The target is the DUF5067 domain-containing protein from Eggerthia catenaformis.

Target sequence: MKKILLILAILLTVGCSSKDNVKSEETYSLKEYHQIINKIQSGSVTPHKPYFQARLFYSSMNNSYRYDLIIDKPKGTYKNIKCLSYSSYKKDSYHPSLGLFDTKQYSLKSNYIDKGKSYYKGISLSGLVTKKSPLKCYFEYTDDTNQRKHFIFEVNYET

Starting nanobody, numbered sequentially rather than by an antibody scheme: QVQLVESGGGLVQPGGSLRLSCAASGFTISDKIMGWYRQAPGKQRELVARFFKVLFIFYADSVKGRFTISGDNAKNTVYLQMNSLKPEDTAVYYCNARQSRVLDDEELQDYWGQGTQVTVSS

In silico complex, binder last:
Amino acid sequence: MKKILLILAILLTVGCSSKDNVKSEETYSLKEYHQIINKIQSGSVTPHKPYFQARLFYSSMNNSYRYDLIIDKPKGTYKNIKCLSYSSYKKDSYHPSLGLFDTKQYSLKSNYIDKGKSYYKGISLSGLVTKKSPLKCYFEYTDDTNQRKHFIFEVNYET
Amino acid sequence: QVQLVESGGGLVQPGGSLRLSCAASGFTISDKIMGWYRQAPGKQRELVARFFKVLFIFYADSVKGRFTISGDNAKNTVYLQMNSLKPEDTAVYYCNARQSRVLDDEELQDYWGQGTQVTVSS
Repeated sequence: MKKILLILAILLTVGCSSKDNVKSEETYSLKEYHQIINKIQSGSVTPHKPYFQARLFYSSMNNSYRYDLIIDKPKGTYKNIKCLSYSSYKKDSYHPSLGLFDTKQYSLKSNYIDKGKSYYKGISLSGLVTKKSPLKCYFEYTDDTNQRKHFIFEVNYET
Repeated sequence: QVQLVESGGGLVQPGGSLRLSCAASGFTISDKIMGWYRQAPGKQRELVARFFKVLFIFYADSVKGRFTISGDNAKNTVYLQMNSLKPEDTAVYYCNARQSRVLDDEELQDYWGQGTQVTVSS
């Protein structure tokens, strides 16, 4: 039993929602994660529509490679990003992601940085793999008309 | 200014235990991917364990079941509990904080501690 639930149950009328929020949030995030994986595995790649720069770097490790996928220089506005980098050679327990298991929001906007409003210069994903390869990336966002959009693109690594 | 300070290394007999600590300053450990690496003489530095949130813990195969990585957000410190130590665990152990998931002018780099020596010998 969490301390917060005990305090809330005694002093406030905040009921079961406080008690279950952490578990429900993790359950939702895992379900959403698997849905994204399924979309990557079954979906079409959209390589001619990245609206930003995406660069993939590999570093050698003992018996593995670390990759860093950097997304920056947005050409428009991308609010509340959900992003996942997918490799067939992953060594991590889960594919790296941003905006899925976080309480933090991430946004990118052309020529605009405001950390207080969660608008950053760029975002990055890092993972551990057994082999260098191109990656597939799922990218989901809210556009300027408040519509939720996503696409899947492929990134070749820098040499 | 980001700083990582490792402690807890030493000389131990095979089968023994050590607990390494990595005290972080200049950032909050929950904001970065924290890891332990090791480097034995003549070998490349290798990842031992990586910690980011409760769902993203990784261990190298050679240490699974013997080593445990954990964090204490209140002390801004990451730990590596090393049990059932073997001579092949002898190395300098480094704490690492990987770049944030966001890019600022100062967030495009790894940060490394100075390392702490672990020696397992009879």

Every structure and binding outcome here is a computed prediction, and none has been measured.

The first mutant combines R98H and D104F in CDR3. Our template, the best design so far, is the starting nanobody, which the model cannot place reliably on the target, so neither old residue has known partners. The predicted verdict is inconsequential. The mutant's position is just as uncertain, and the template stays.

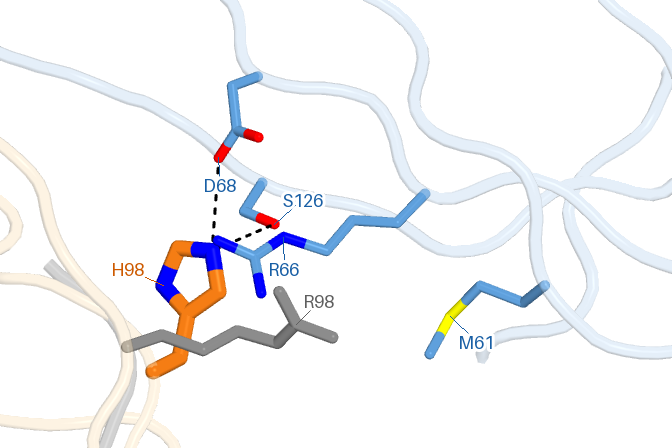
Binder mutation R98H with target M61, R66, D68 and S126; in close-ups the old side chain is gray, the new one orange and the target's residues blue. Dashes in these pictures mark polar contacts in a single prediction; only those that persist from model to model count as bonds in the text.

Next come S100N, D105T and D110Q, at CDR3 positions with no established contacts. Engineered into the template, they are predicted to loosen binding. Two negative charges are gone, but without a trustworthy pose we cannot explain the loss.

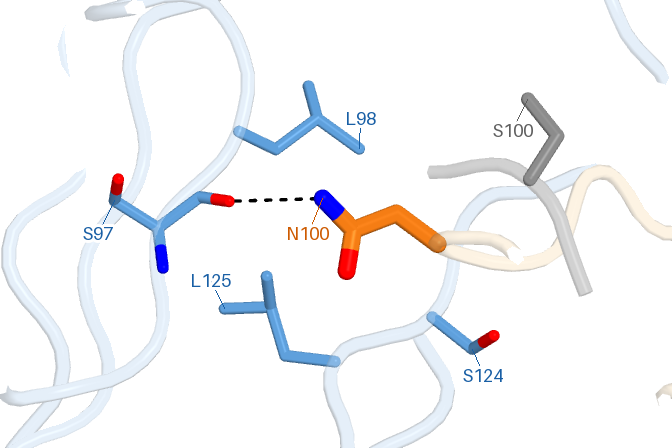
S100N with target S97, L98, S124 and L125, the old binder laid onto the new pose.

R98S, R101Y and D104K rearrange the charges of the same unplaced loop. Swapped into the template, they do not appreciably alter predicted binding. No dependable interface appears, and they are dropped.

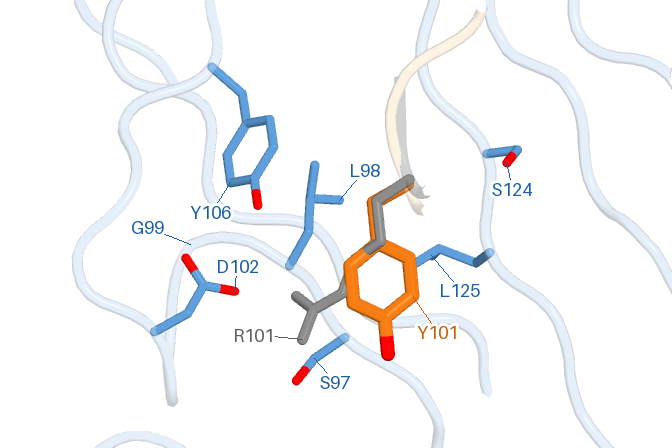
R101Y with target S97, L98, Y106, S124 and L125.

F56Y adds a hydroxyl in CDR2, while R98I puts a branched hydrocarbon in CDR3; neither old residue has a known contact. The pair may leave the binder about as potent as the template. Its placement is still unresolved, so we keep the starting sequence.

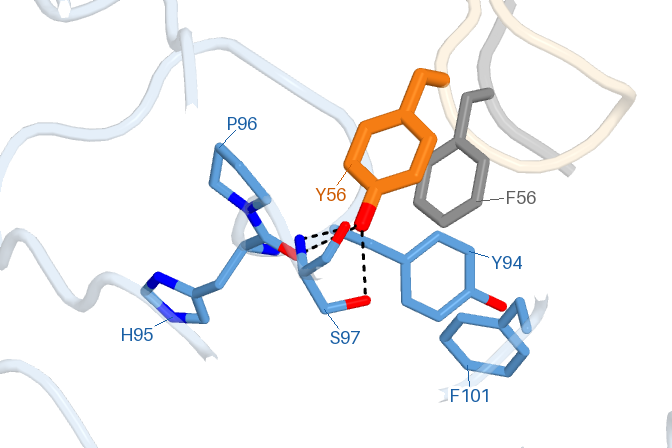
F56Y with target Y94, H95, P96, S97 and F101.

Now take K53R in CDR2 with R98D and V102P in CDR3, again with no prior contacts to consult. Together they strengthen predicted binding, and this mutant becomes the template. A credible pose emerges: binder R53 hydrogen-bonds to the backbone of target F101, D98 hydrogen-bonds to target S126, and P102 rests against target Y106 and Y120. Proline may stiffen the loop, and the charge reversal may suit the nearby target R66, but we cannot divide the credit.

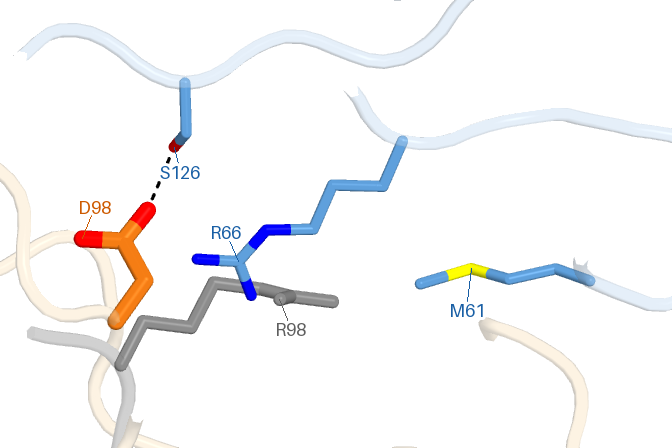
R98D with target M61, R66 and S126.

The next mutant carries V54R in CDR2 with Q109S and D110E in CDR3. Binder V54 grazes target E26, and Q109 has no lasting partner. Binder D110 forms a salt bridge with target R66 but lies near the like charge of target D68. Upon mutation, the complex is predicted to form far more readily, and all three changes are carried forward.

Binder E110 keeps the bridge, lies against target R66 and is no longer close to D68, so its longer reach plausibly relieves repulsion. Binder R54 only brushes target E26, and S109 makes faint contacts around target R66. The pose also shifts: binder I33, Q44 and F52 now meet target Y94, N62 and F101, respectively, while binder D31, R50 and F58 let go of target K104, S126 and L128. The gain may owe much to this resettling.

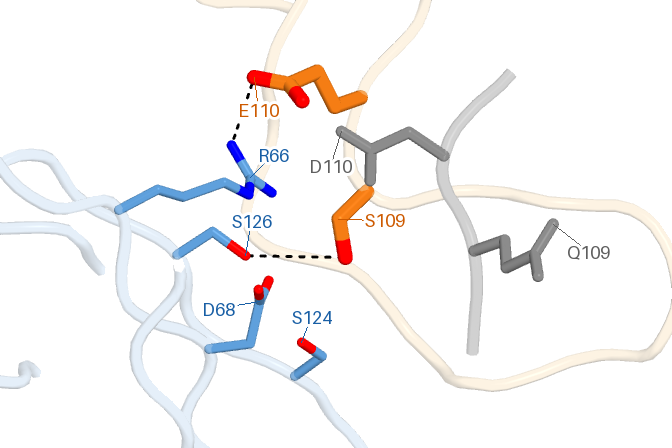
D110E and Q109S with target R66, D68, S124 and S126.

Consider F52R, R54Q and Q99R. In CDR2, binder F52 packs against target Y94 and F101, and R54 grazes target E26; in CDR3, Q99 just reaches target S126. The computed verdict is strongly detrimental, and the pose becomes unreliable. Replacing a ring that sits against two other rings with a charged chain is the likeliest cause, though it is not tested alone.

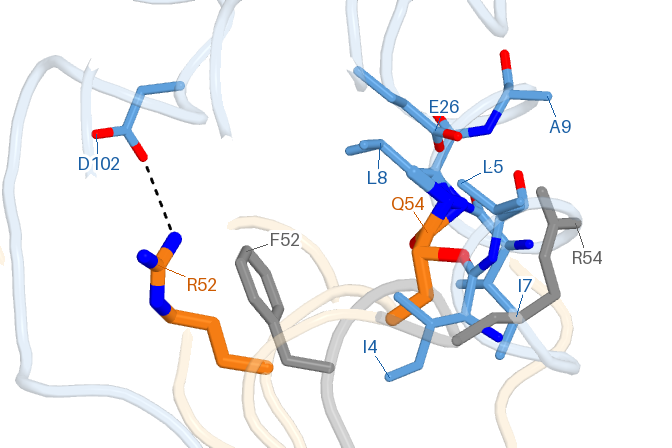
R54Q and F52R with target residues including L5, L8, E26 and D102.

D98Y, D105Y and S109N all fall in CDR3. In this template, binder D98 forms a salt bridge with target R66, D105 has no consistent contact, and S109 lightly touches target R66, D68, S124 and S126. These mutations loosen predicted binding greatly. Binder Y98 leans on target S126 without the bridge, Y105 finds no partner, and N109 remains peripheral. Tyrosine may fit poorly at 98, but the contacts do not settle the cause.

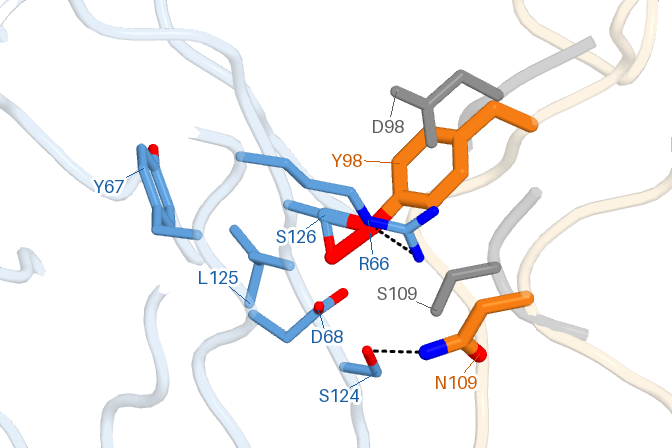
D98Y and S109N with target R66, D68, S124 and S126.

I33V shortens a CDR1 side chain that rests on target Y94. It comes with F52K, at the contact with target Y94 and F101, and D98V, at the bridge to target R66. The swap severely impairs predicted binding, leaving no credible pose. Three contacts are disturbed at once, two involving target Y94, which may therefore need nonpolar cover.

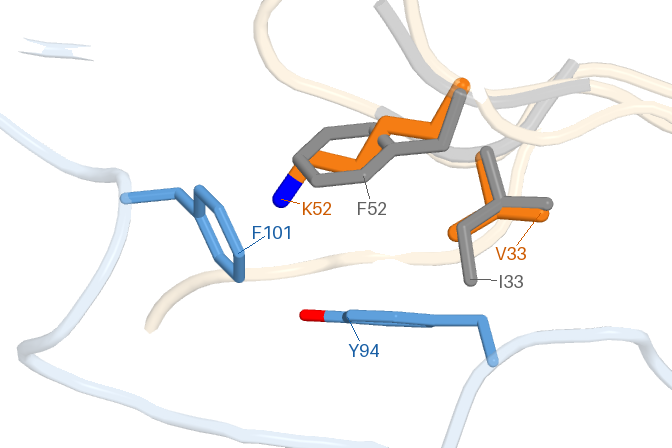
F52K and I33V with target Y94 and F101, the mutant laid onto the earlier design's pose.

We turn to I57V and S100G. In CDR2, binder I57 makes a backbone hydrogen bond to target S93. In CDR3, S100 packs against target L125 and hydrogen-bonds to the backbone of target S126. The pair may render the binder far less potent. Binder V57 retains its bond, whereas G100 only skims the target, so the missing hydroxyl and glycine's flexibility are the natural suspects. The pose shifts too, giving binder E46 and L47 new contacts but bringing binder R101 near the like charge of target R66.

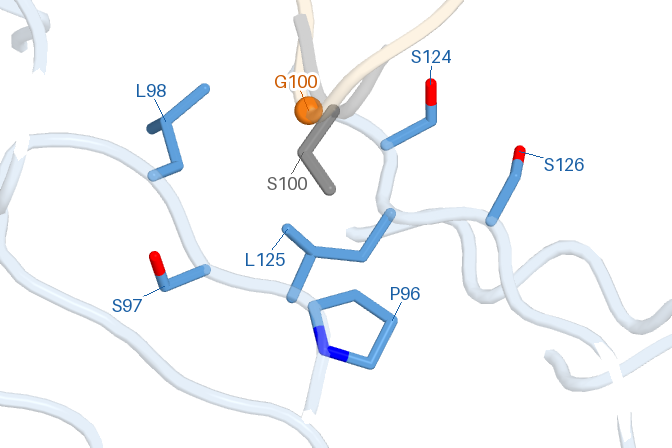
S100G with target S97, L98, S124, L125 and S126.

F52L replaces the binder's ring against target Y94 and F101, and S109M enlarges a residue at the fringe of target R66 and D68. Predicted binding weakens sharply, and the model can no longer place the binder with confidence. Leucine is still hydrophobic, so position 52 may need a flat aromatic surface specifically, although methionine could instead be crowding the interface.

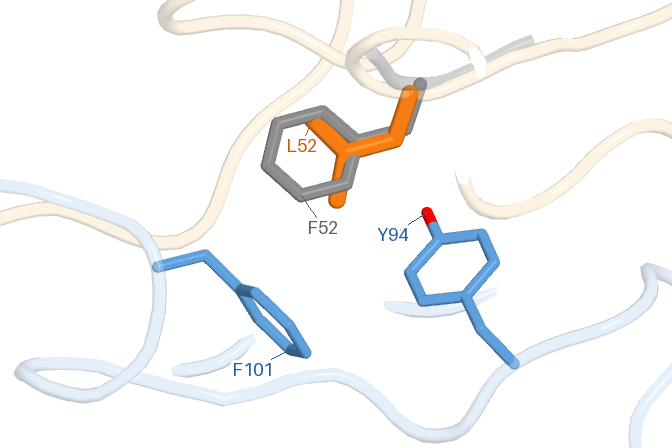
F52L with target Y94 and F101.

Next are R50K, R53H and L103I. In CDR2, binder R50 forms a salt bridge with target D92 and lies on target L128, while R53 grazes target F101. In CDR3, L103 packs against target I70, G122 and I123 and pairs its backbone with G122. Upon mutation, the complex is expected to form far less readily, with no dependable pose. Similar residues need not be interchangeable: lysine lacks arginine's broad charged group, and isoleucine branches closer to the backbone than leucine. Any of the three could be responsible.

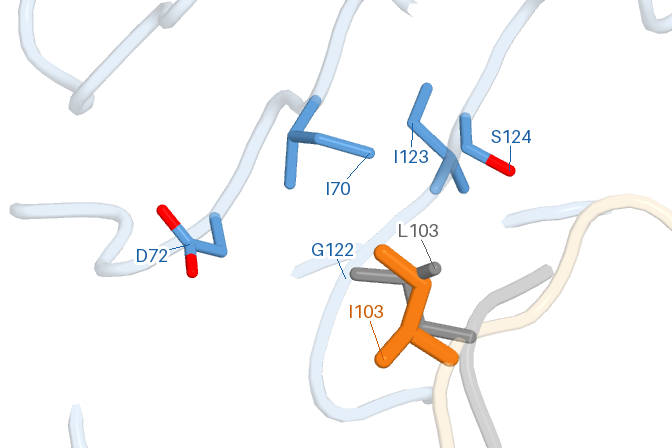
L103I with target I70, D72, G122, I123 and S124.

R50L, F52G and D104N alter the binder's contacts with target D92 and L128, with Y94 and F101, and with K115, respectively. The predicted verdict is heavily detrimental, and the placement is again uncertain. Leucine cannot make a salt bridge and glycine has no side chain to pack, so CDR2 probably loses two anchors together.

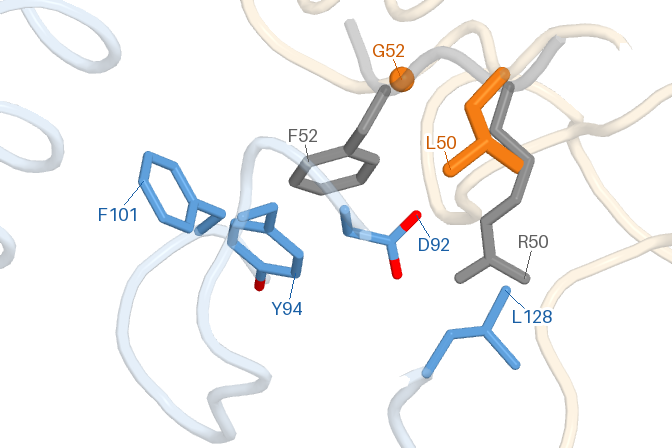
R50L and F52G with target D92, Y94, F101 and L128, the mutant laid onto the earlier design's pose.

D31T changes a CDR1 residue with no persistent contact, and D98L replaces the CDR3 partner in a salt bridge with target R66. Engineered into the template, they tighten predicted binding, and both are carried forward. Binder T31 stays clear of the target, but L98 packs against target R66, S126 and G127, and binder F58 gains contact with target D92.

Arginine has a hydrocarbon stem as well as a charge, and leucine may cover it while binder E110 supplies the counter-charge. So the lost bridge is unlikely, by itself, to explain the tyrosine and valine mutants at 98. Shape may matter, though each of these mutants carries other changes.

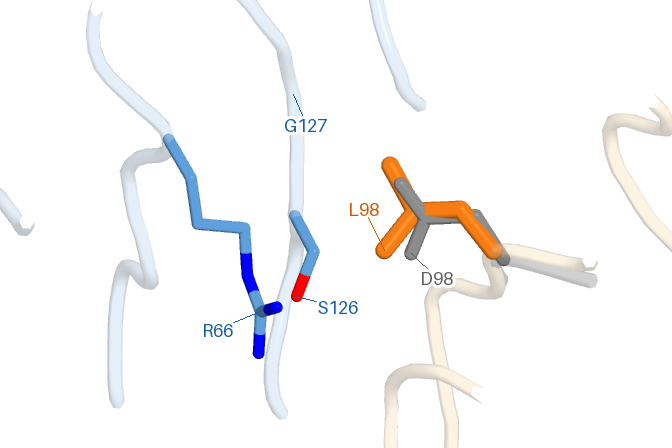
D98L with target R66, S126 and G127.

Now we combine I33V, F52K and R54K. Binder I33 rests on target Y94, F52 on Y94 and F101, and R54 forms a salt bridge with target E26 in this template. The swap greatly impairs predicted binding. Binder V33 still reaches target Y94, but K52 touches only F101, K54 has no stable partner, and F58 loses target D92. Reduced aromatic packing and the missing bridge probably both contribute, and the template stands.

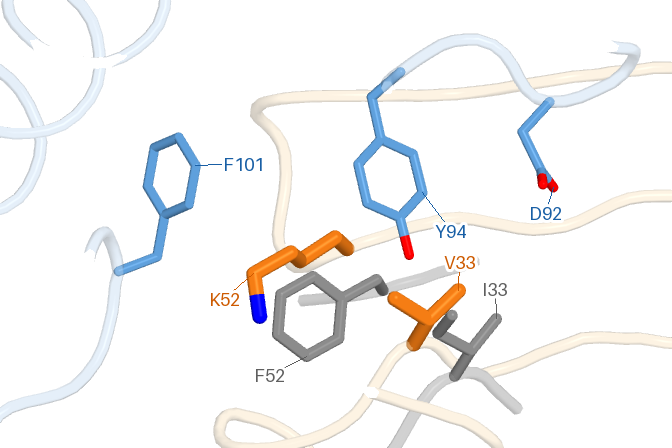
F52K and I33V with target D92, Y94 and F101.

The best design therefore carries D31T, K53R, V54R, R98L, V102P, Q109S and D110E. It is predicted to bind far better than the start, through a confidently modelled interface.

Final sequence: QVQLVESGGGLVQPGGSLRLSCAASGFTISTKIMGWYRQAPGKQRELVARFFRRLFIFYADSVKGRFTISGDNAKNTVYLQMNSLKPEDTAVYYCNALQSRPLDDEELSEYWGQGTQVTVSS

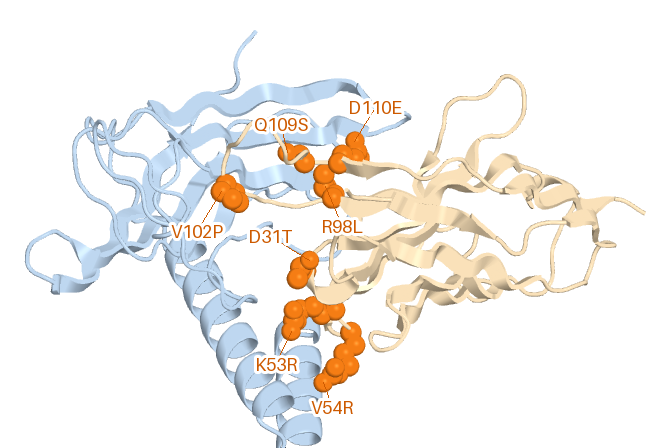
The whole final complex, with the target pale blue, the binder pale orange and side chains that differ from the start as orange spheres.

What does this target want? The predictions favor nonpolar cover for its Y94 and F101, supplied by binder I33, F52 and F56, with L55 and F56 reaching the helical target residue L30. Around that patch they favor arginines: binder R50 against target D92, and R53 and R54 against target E26.

Along the target strand from I123 to L128 and its neighbors, the predictions favor leucine at binder 98, a small hydrogen-bonding serine at 100, proline at 102 and leucine at 103, with the backbones of 101 and 103 pairing to target S124 and G122. Glutamate at binder 110 reaches target R66 while avoiding D68.

They disfavor giving up the ring at binder 52, placing glycine at 100, and trading the arginines at 50 and 54 for lysine. Since every mutant changes several residues, each of these single-position preferences remains an inference.